Target, a phage tail protein: MDYNSIIQTVLGLIREETGHAVIVANGTGKQPVYPFCTYTVTSPYLPQHRGIEEQGVLTEDIELVFSFTWVSNSHIEAISLAQQTAAYFKTAEARQKLHDNGLAWVRNDGFGNRDTFITIDTERRHGFDTRFRTRVTHGEANAEVFDSVRIENTGG

Starting nanobody (VHH): QWQLVESGGGLVQAGGSLRLSCTASGFSISNVAMGWYRQTAGNEREWVALILSDGTSFYADSVKGRFTISRDNAKNTVYLQMNSLKPEDTAVYYCTAETLQRGLRIETYWGQGTPVTVSS

This is the structural model for those sequences.
Amino acid sequence: MDYNSIIQTVLGLIREETGHAVIVANGTGKQPVYPFCTYTVTSPYLPQHRGIEEQGVLTEDIELVFSFTWVSNSHIEAISLAQQTAAYFKTAEARQKLHDNGLAWVRNDGFGNRDTFITIDTERRHGFDTRFRTRVTHGEANAEVFDSVRIENTGG
Amino acid sequence: QWQLVESGGGLVQAGGSLRLSCTASGFSISNVAMGWYRQTAGNEREWVALILSDGTSFYADSVKGRFTISRDNAKNTVYLQMNSLKPEDTAVYYCTAETLQRGLRIETYWGQGTPVTVSS
């Protein structure tokens, strides 16, 4: 299992469903046009059981939690996009696409206002947390969880 | 040192077509999500399309059905085929590479951009 693939799949589904950018929260890059969504992975590794080890390979089911926040200059738009995104994960279409990528949607939590005091005059925020389940294997040289794809920024 | 170099931009009549190319150097795109953004004068950048390493593609509503993103890992190149172009597609088009960094953060790396002008 590859966190890059998991994250890119989930972000890609939201981008396609809503037509808007999804970026990492508190990033340093230029902000996209409103509306856009931010994400964090708040709980990347929640084992559901002890797993099964056979021939030096551990297989286990894990869950992970994303936190999504829609950001807009319109409060109603932020709420509507958060609702659309949250509801999308319940659909048969989204579940099939997740399943094709080794993921199962579990539930959404924490739907609500996420405004910050500093920016409330210019932007509005609304979001939710969502939980996915996947099966992971360990003990293979190529069964990497982090840094499966890297770009070196060495000034060239 | 890495680079993303876009090419294929220019002036085209409405209803016409262009193919943008973006060649990476200094890293392999084989396991990297590649994409395109565009920026009109005086505005922030708008997401256009994304293609994952396995070929799974995503499109903004404004270009769906008209634009096709593709990749050729052997040539370390990603393409954006733009058909049925409209004056609204006039922008600087930026190639992007998105990859996982420390802290589960997907960072976006940008090319220099290639201008596209669609005249009516």
């Amino acid at each position: 299992m590859d966190y890059n693939s998991i994250i890119q799949t989930v972000l890609g589904l939201i981008r396609e469903e809503t037509g808007h950018a999804v970026i990492v929260a508190n990033g340093t890059g230029k902000q996209p046009v409103y509306p856009f969504c931010t994400y964090t992975v708040t709980s990347p590794y929640l084992p559901q059981h002890r797993g099964i080890e056979e021939q030096g390979v551990l297989t286990e089911d894990i869950e992970l939690v994303f936190s999504f926040t829609w950001v807009s200059n319109s409060h109603i738009e932020a709420i509507s996009l958060a609702q659309q995104t949250a509801a999308y994960f319940k659909t048969a279409e989204a579940r099939q696409k997740l399943h094709d990528n080794g993921l199962a949607w579990v539930r959404n939590d924490g739907f609500g206002n996420r405004d910050t005091f500093i920016t409330i005059d210019t932007e509005r925020r609304h979001g939710f947390d969502t939980r996915f389940r996947t099966r992971v294997t360990h003990g293979e040289a190529n069964a990497e969880v982090f840094d499966s794809v890297r770009i070196e920024n060495t000034g060239g | 040192q890495w680079q993303l170099v876009e090419s294929g931009g220019g002036l085209v009549q409405a209803g016409g077509s262009l193919r943008l190319s973006c060649t990476a150097s200094g890293f392999s795109i084989s396991n990297v999500a590649m994409g395109w953004y565009r920026q009109t004068a005086g505005n922030e950048r708008e997401w256009v399309a994304l293609i994952l390493s396995d070929g799974t593609s995503f499109y903004a509503d404004s270009v769906k059905g008209r634009f096709t993103i593709s990749r050729d890992n052997a040539k370390n190149t990603v393409y954006l085929q733009m058909n049925s172009l409209k004056p609204e597609d006039t922008a600087v088009y930026y190639c992007t590479a998105e990859t996982l960094q420390r802290g589960l953060r997907i960072e976006t790396y940008w090319g220099q951009g290639t201008p596209v002008t669609v005249s009516s």

The site combines a helical face of the target, including Ile7, Gln8, Gly12, Arg15 and Glu16, with strands and loops around Val24, Val33 and Tyr39. The nanobody sets CDR2 against the helix, reaches both helix and strands with CDR3, and adds framework contacts. Numbering is sequential along each chain rather than by an antibody scheme. All structures and outcomes here are predictions, with no affinity measurements behind them.

## Step 1: Tyr59→Lys + Thr108→Ile

In the starting nanobody, CDR2 Tyr59 only grazes target Glu16, and CDR3 Thr108 has no lasting contact with the target. Predicted affinity increases sharply, and both mutations enter the parent sequence, the best design so far.

Lys59 still just brushes Glu16, and Ile108 lightly touches target Ile23. Binder Arg45 no longer sits near target Lys30, which may relieve charge repulsion, but the contacts explain little of so large a gain, and neither mutation can be credited alone.

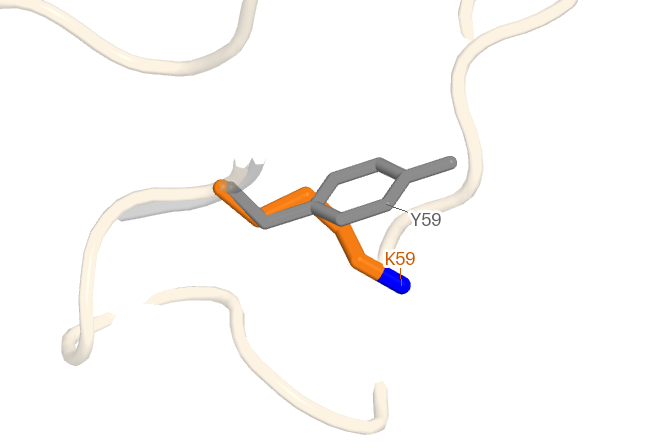
Tyr59→Lys, with the old side chain gray and the new one orange; target residues, blue in close-ups, are too distant to appear here. The close-ups each come from a single predicted structure, whose polar contacts are dashed; the description keeps to bonds found in a majority of the models.

## Step 2: Phe58→Ile + Arg105→Lys

CDR2 Phe58 lies against target Gly12 and Glu16. CDR3 Arg105 rests on target Val24 and hydrogen-bonds to the backbone of Ala25 and Asn26. The pair is predicted to be very harmful and is dropped.

No reliable binding pose emerges. Both swaps look conservative, but isoleucine lacks the flat ring and lysine lacks the branched hydrogen-bonding group, and either loss could matter.

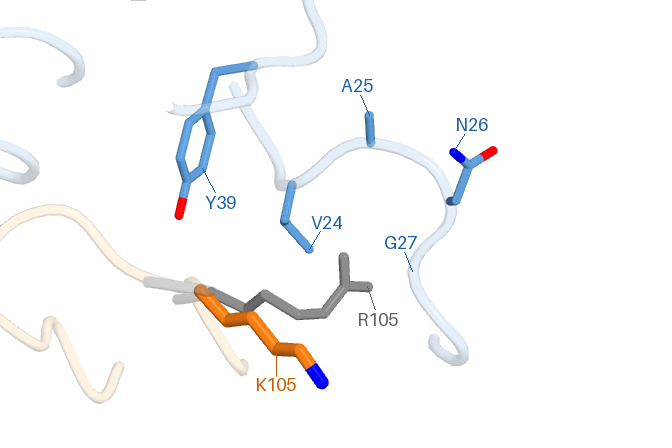
Arg105→Lys overlaid on the parent's pose, near target Val24, Ala25 and Asn26.

## Step 3: Val32→Ile

Val32, in CDR1, makes no persistent contact with the target. The result is a predicted gain, and Ile32 joins the parent sequence.

Isoleucine makes no persistent contact either, so the interface offers no direct explanation. The extra methylene might improve packing within the nanobody's loops.

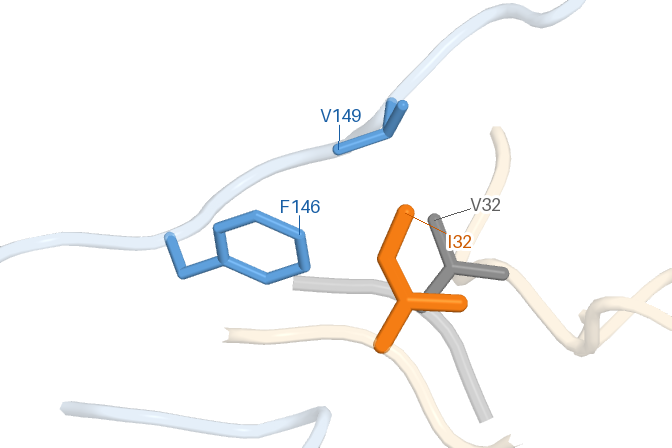
Val32→Ile, shown with target Phe146 and Val149.

## Step 4: Ile106→Ser

CDR3 Ile106 nestles against target Ile7 and Gln8 and forms a backbone hydrogen bond to Tyr39. The modelled interface deteriorates badly, so isoleucine stays.

Ser106 keeps the backbone bond, touches Tyr39 and hydrogen-bonds to Gln8, but no longer covers Ile7. Binder Arg45 also returns to the vicinity of target Lys30. A new polar bond is probably poor compensation for lost hydrophobic burial here.

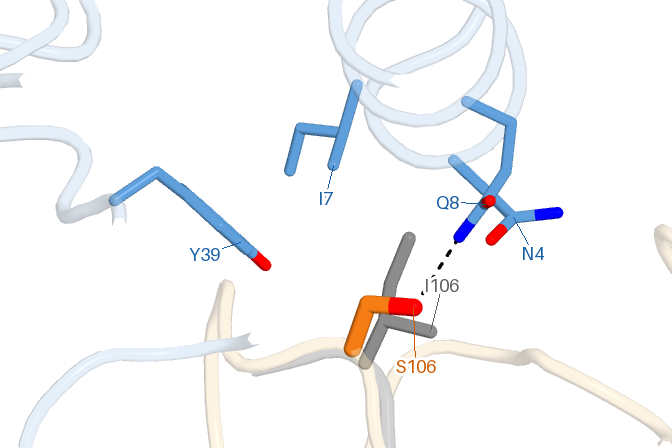
Ile106→Ser among target Asn4, Ile7, Gln8 and Tyr39.

## Step 5: Ala33→Ser + Phe58→Glu

CDR1 Ala33 skims target Gln8, while Phe58 now covers target Gly12, Arg15 and Glu16. This brings a large predicted loss, and the parent sequence is unchanged.

The variant cannot be placed on the target with any certainty. Replacing an aromatic ring with a negative charge beside Glu16 is a plausible cause, though the serine may contribute.

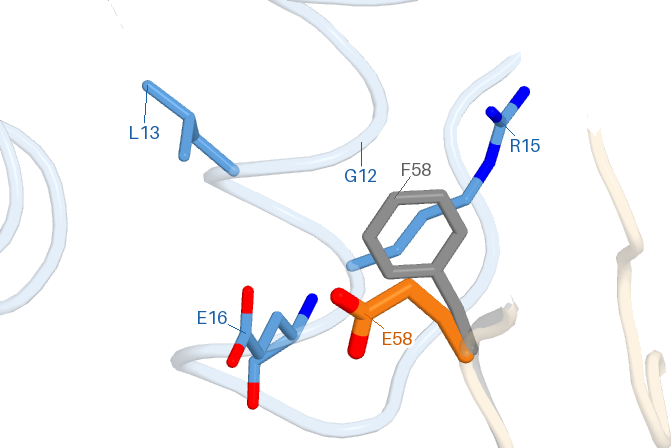
Phe58→Glu superimposed on the parent's pose, with target Gly12, Leu13, Arg15 and Glu16.

## Step 6: Arg105→Asp

This mutation reverses the charge of the binder residue that lies on target Val24 and bonds to the Ala25 and Asn26 backbone. Predicted affinity decreases, and Arg105 is retained.

Asp105 still touches Val24, but the hydrogen bonds are gone, as is the contact of binder Leu50 with target Arg15. Aspartate is short and cannot donate hydrogen bonds to backbone carbonyls, which likely accounts for the loss.

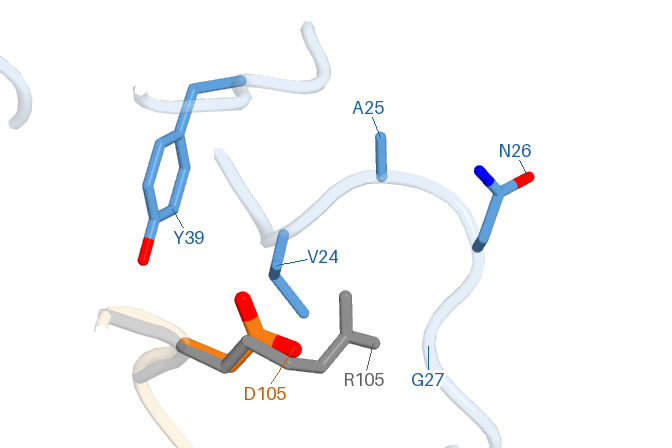
Arg105→Asp beside target Val24, Ala25 and Asn26.

## Step 7: Arg105→Gln

The same arginine, with its hold on target Val24 through Asn26, now becomes a neutral amide. The change is predicted to destabilize the complex severely and is not kept.

Gln105 stays on Val24 but bonds to the backbone of target Thr28 instead, and binder Glu46 and Trp47 lose contacts with target loops. Both single replacements give up the Ala25 and Asn26 bonds, suggesting that arginine's reach and geometry matter. The local contacts do not show why glutamine fares worse than aspartate.

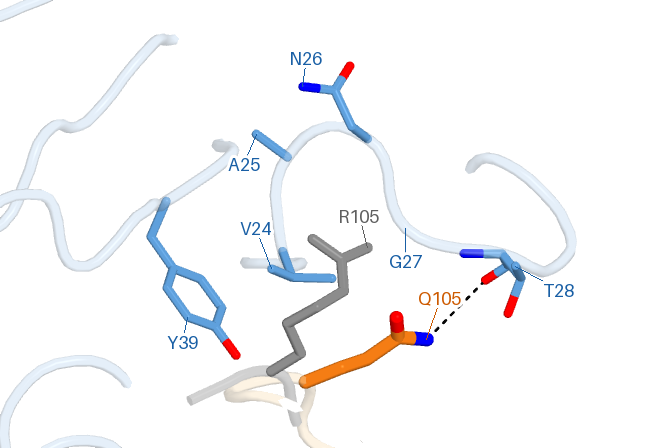
Arg105→Gln with target Val24, Ala25, Asn26 and Thr28.

## Step 8: Thr99→Val

CDR3 Thr99 has no stable partner on the target, and valine swaps its hydroxyl for a methyl. The modelled interface improves, and Val99 is carried forward.

Val99 has no stable partner either, but binder Glu107 gains a hydrogen bond to the target Thr28 backbone and binder Ala33 settles onto target Gln8. Binder Leu100 meanwhile leaves target Tyr3. The benefit may be indirect, through the shape of CDR3.

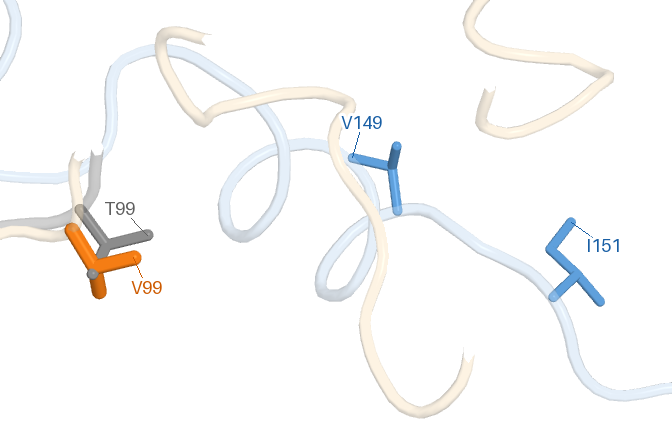
Thr99→Val, shown with target Val149 and Ile151.

## Step 9: Leu50→Trp + Glu98→Leu

CDR2 Leu50 leans on target Arg15. CDR3 Glu98 forms a salt bridge with that arginine and a hydrogen bond to target Gln8. Predicted affinity decreases steeply, and neither mutation is adopted.

There is no dependable pose to inspect. Leucine cannot form the salt bridge, and tryptophan may crowd Arg15, but their effects cannot be separated.

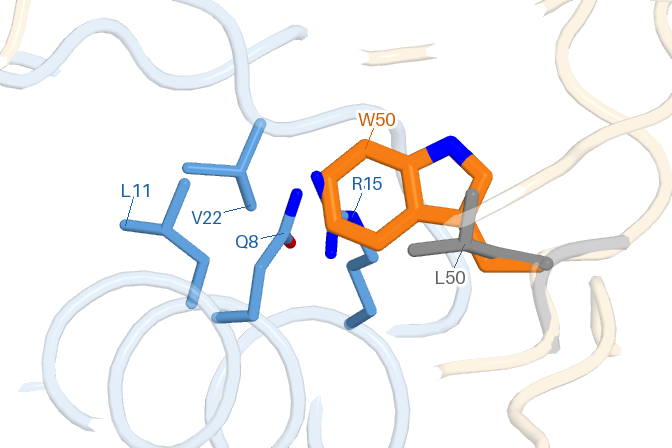
Leu50→Trp placed on the parent's pose, with target Gln8, Leu11, Arg15 and Val22.

## Step 10: Ile106→Leu

Binder Ile106, which contacts target Ile7 and Gln8 and bonds through its backbone to Tyr39, is exchanged for its isomer. The swap is predicted to be harmless but offers no clear gain, so the parent sequence keeps Ile106.

Leu106 preserves those interactions and also lies against Tyr39. Set beside the serine result, this suggests that hydrophobic bulk matters more here than exact branching.

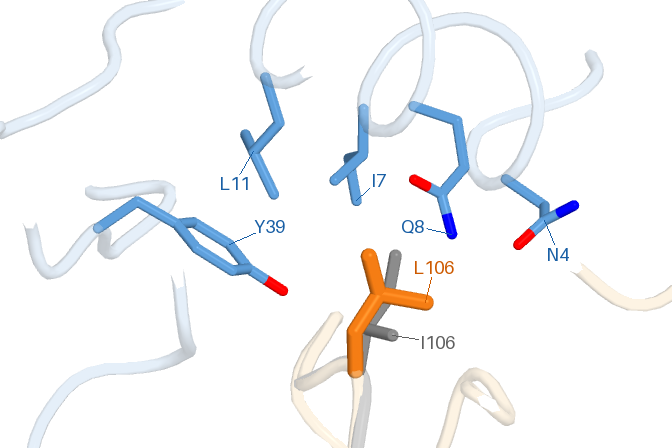
Ile106→Leu among target Ile7, Gln8, Leu11 and Tyr39.

## Step 11: Leu100→Val

CDR3 Leu100 sits against target Asn4. Shortening it produces a large predicted loss, and leucine remains.

Val100 touches both Asn4 and Ile7, but the nanobody shifts its pose. Framework Arg45 and Glu46 lose their hold on target Val33, and Trp47 leaves target Gly19. The shorter, β-branched side chain may draw CDR3 toward the helix at the framework's expense.

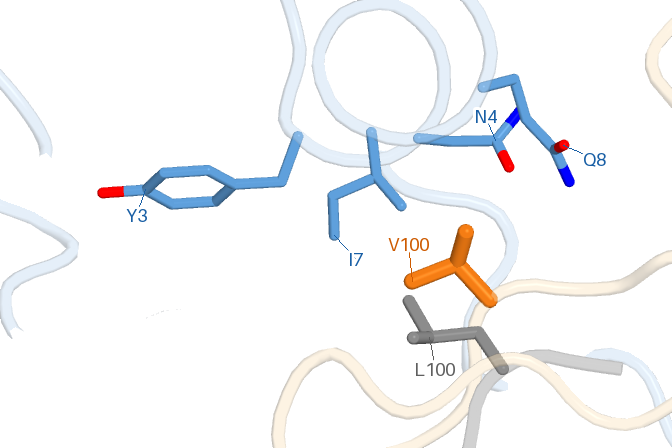
Leu100→Val next to target Tyr3, Asn4, Ile7 and Gln8.

## Step 12: Phe58→Asn + Leu100→Gln

Polar amides replace binder Phe58, on target Gly12, Arg15 and Glu16, and binder Leu100, on target Asn4. Together they are predicted to destabilize the complex greatly, and both are discarded.

No credible pose results. The likely cost is lost nonpolar packing along the helix, with each mutation's share unknown.

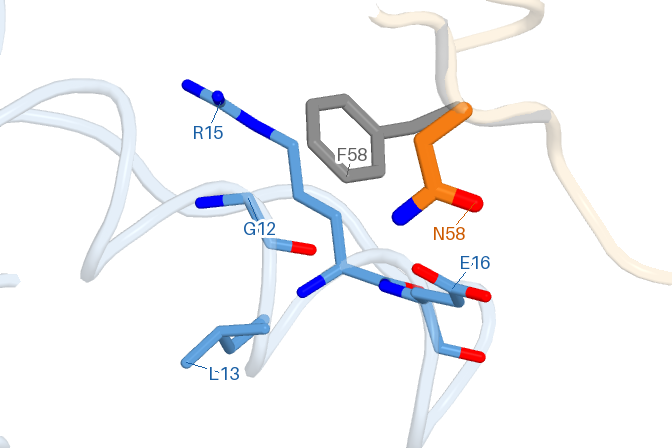
Phe58→Asn overlaid on the parent's pose, near target Gly12, Arg15 and Glu16.

## Step 13: Glu98→Leu + Arg105→Lys

Binder Glu98 engages target Gln8 and Arg15, while binder Arg105 holds the target's Val24 to Asn26 stretch. The combination is predicted to be very harmful, so the parent sequence stands.

Again the nanobody finds no well-defined position. Two polar anchors are probably disturbed at once, although neither mutation is tested alone.

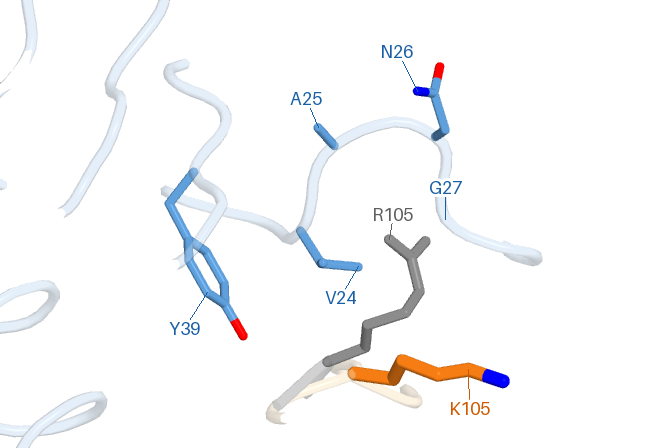
Arg105→Lys superimposed on the parent's pose, with target Val24, Ala25, Asn26 and Tyr39.

## Step 14: Leu104→Val

CDR3 Leu104 fits against target Tyr3, Val41 and Pro44, with a backbone hydrogen bond to Tyr39. Predicted affinity is essentially unchanged, and Leu104 stays.

Val104 keeps Tyr3, Val41 and the backbone bond, trading Pro44 for target Ile7. This hydrophobic patch seems to accommodate either aliphatic shape.

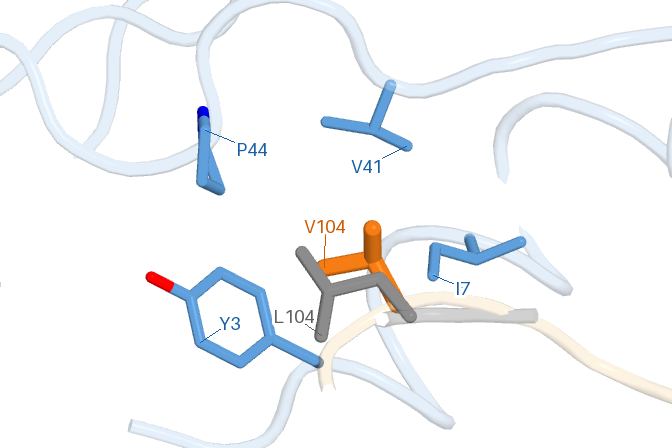
Leu104→Val among target Tyr3, Ile7, Val41 and Pro44.

## Step 15: Arg102→Pro

CDR3 Arg102 does not consistently touch the target. The mutation is predicted to be neutral and is not carried forward.

Pro102 likewise has no regular contact. The loop apparently tolerates both the lost charge and the stiffer backbone.

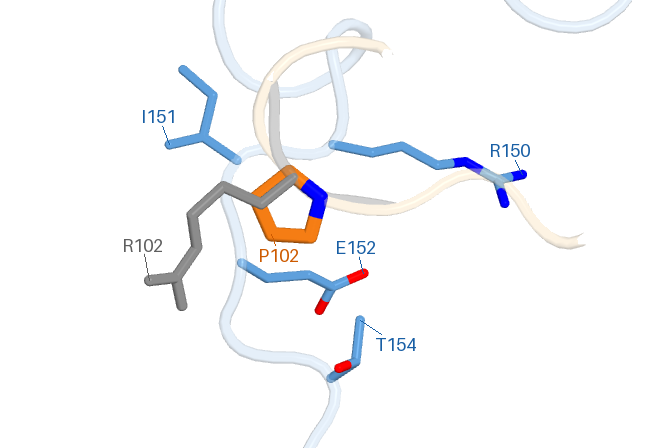
Arg102→Pro, shown with target Arg150, Ile151, Glu152 and Thr154.

## The best design and what the target wants

The best sequence overall: QWQLVESGGGLVQAGGSLRLSCTASGFSISNIAMGWYRQTAGNEREWVALILSDGTSFKADSVKGRFTISRDNAKNTVYLQMNSLKPEDTAVYYCTAEVLQRGLRIEIYWGQGTPVTVSS

It carries Val32→Ile + Tyr59→Lys + Thr99→Val + Thr108→Ile, with a well-defined modelled interface and a large predicted gain over the start.

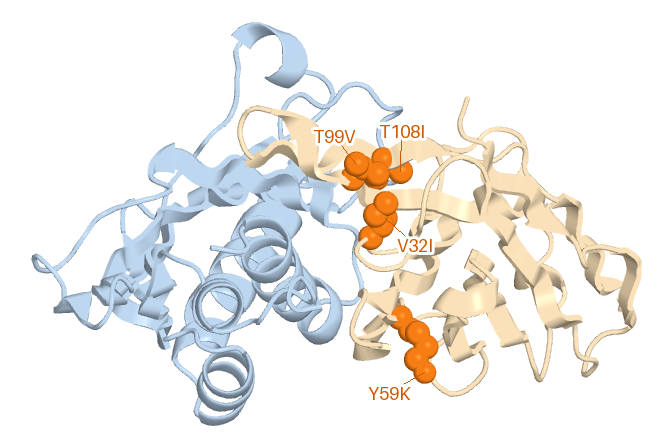
The final complex, with the target pale blue, the nanobody pale orange and the side chains that differ from the start as orange spheres.

The predictions favor a binder that meets the target helix with aromatic Phe58 over Gly12, and with acidic Glu98 and aliphatic Leu50 at Arg15, though that evidence comes only from paired mutations. Single mutations support leucine at binder position 100, arginine at 105 to reach the target's Ala25 and Asn26 backbone, and aliphatic residues at 104 (Leu or Val) and 106 (Ile or Leu), whose backbones bond to target Tyr39. Framework residues 44 to 47 complete the modelled interface.

They disfavor shortening Leu100, replacing Arg105, or putting polar side chains on the hydrophobic contacts, even when a new hydrogen bond forms. The predicted gains come from positions with little direct contact, including slightly more hydrophobic residues at 32 and 99, with the main anchors left intact.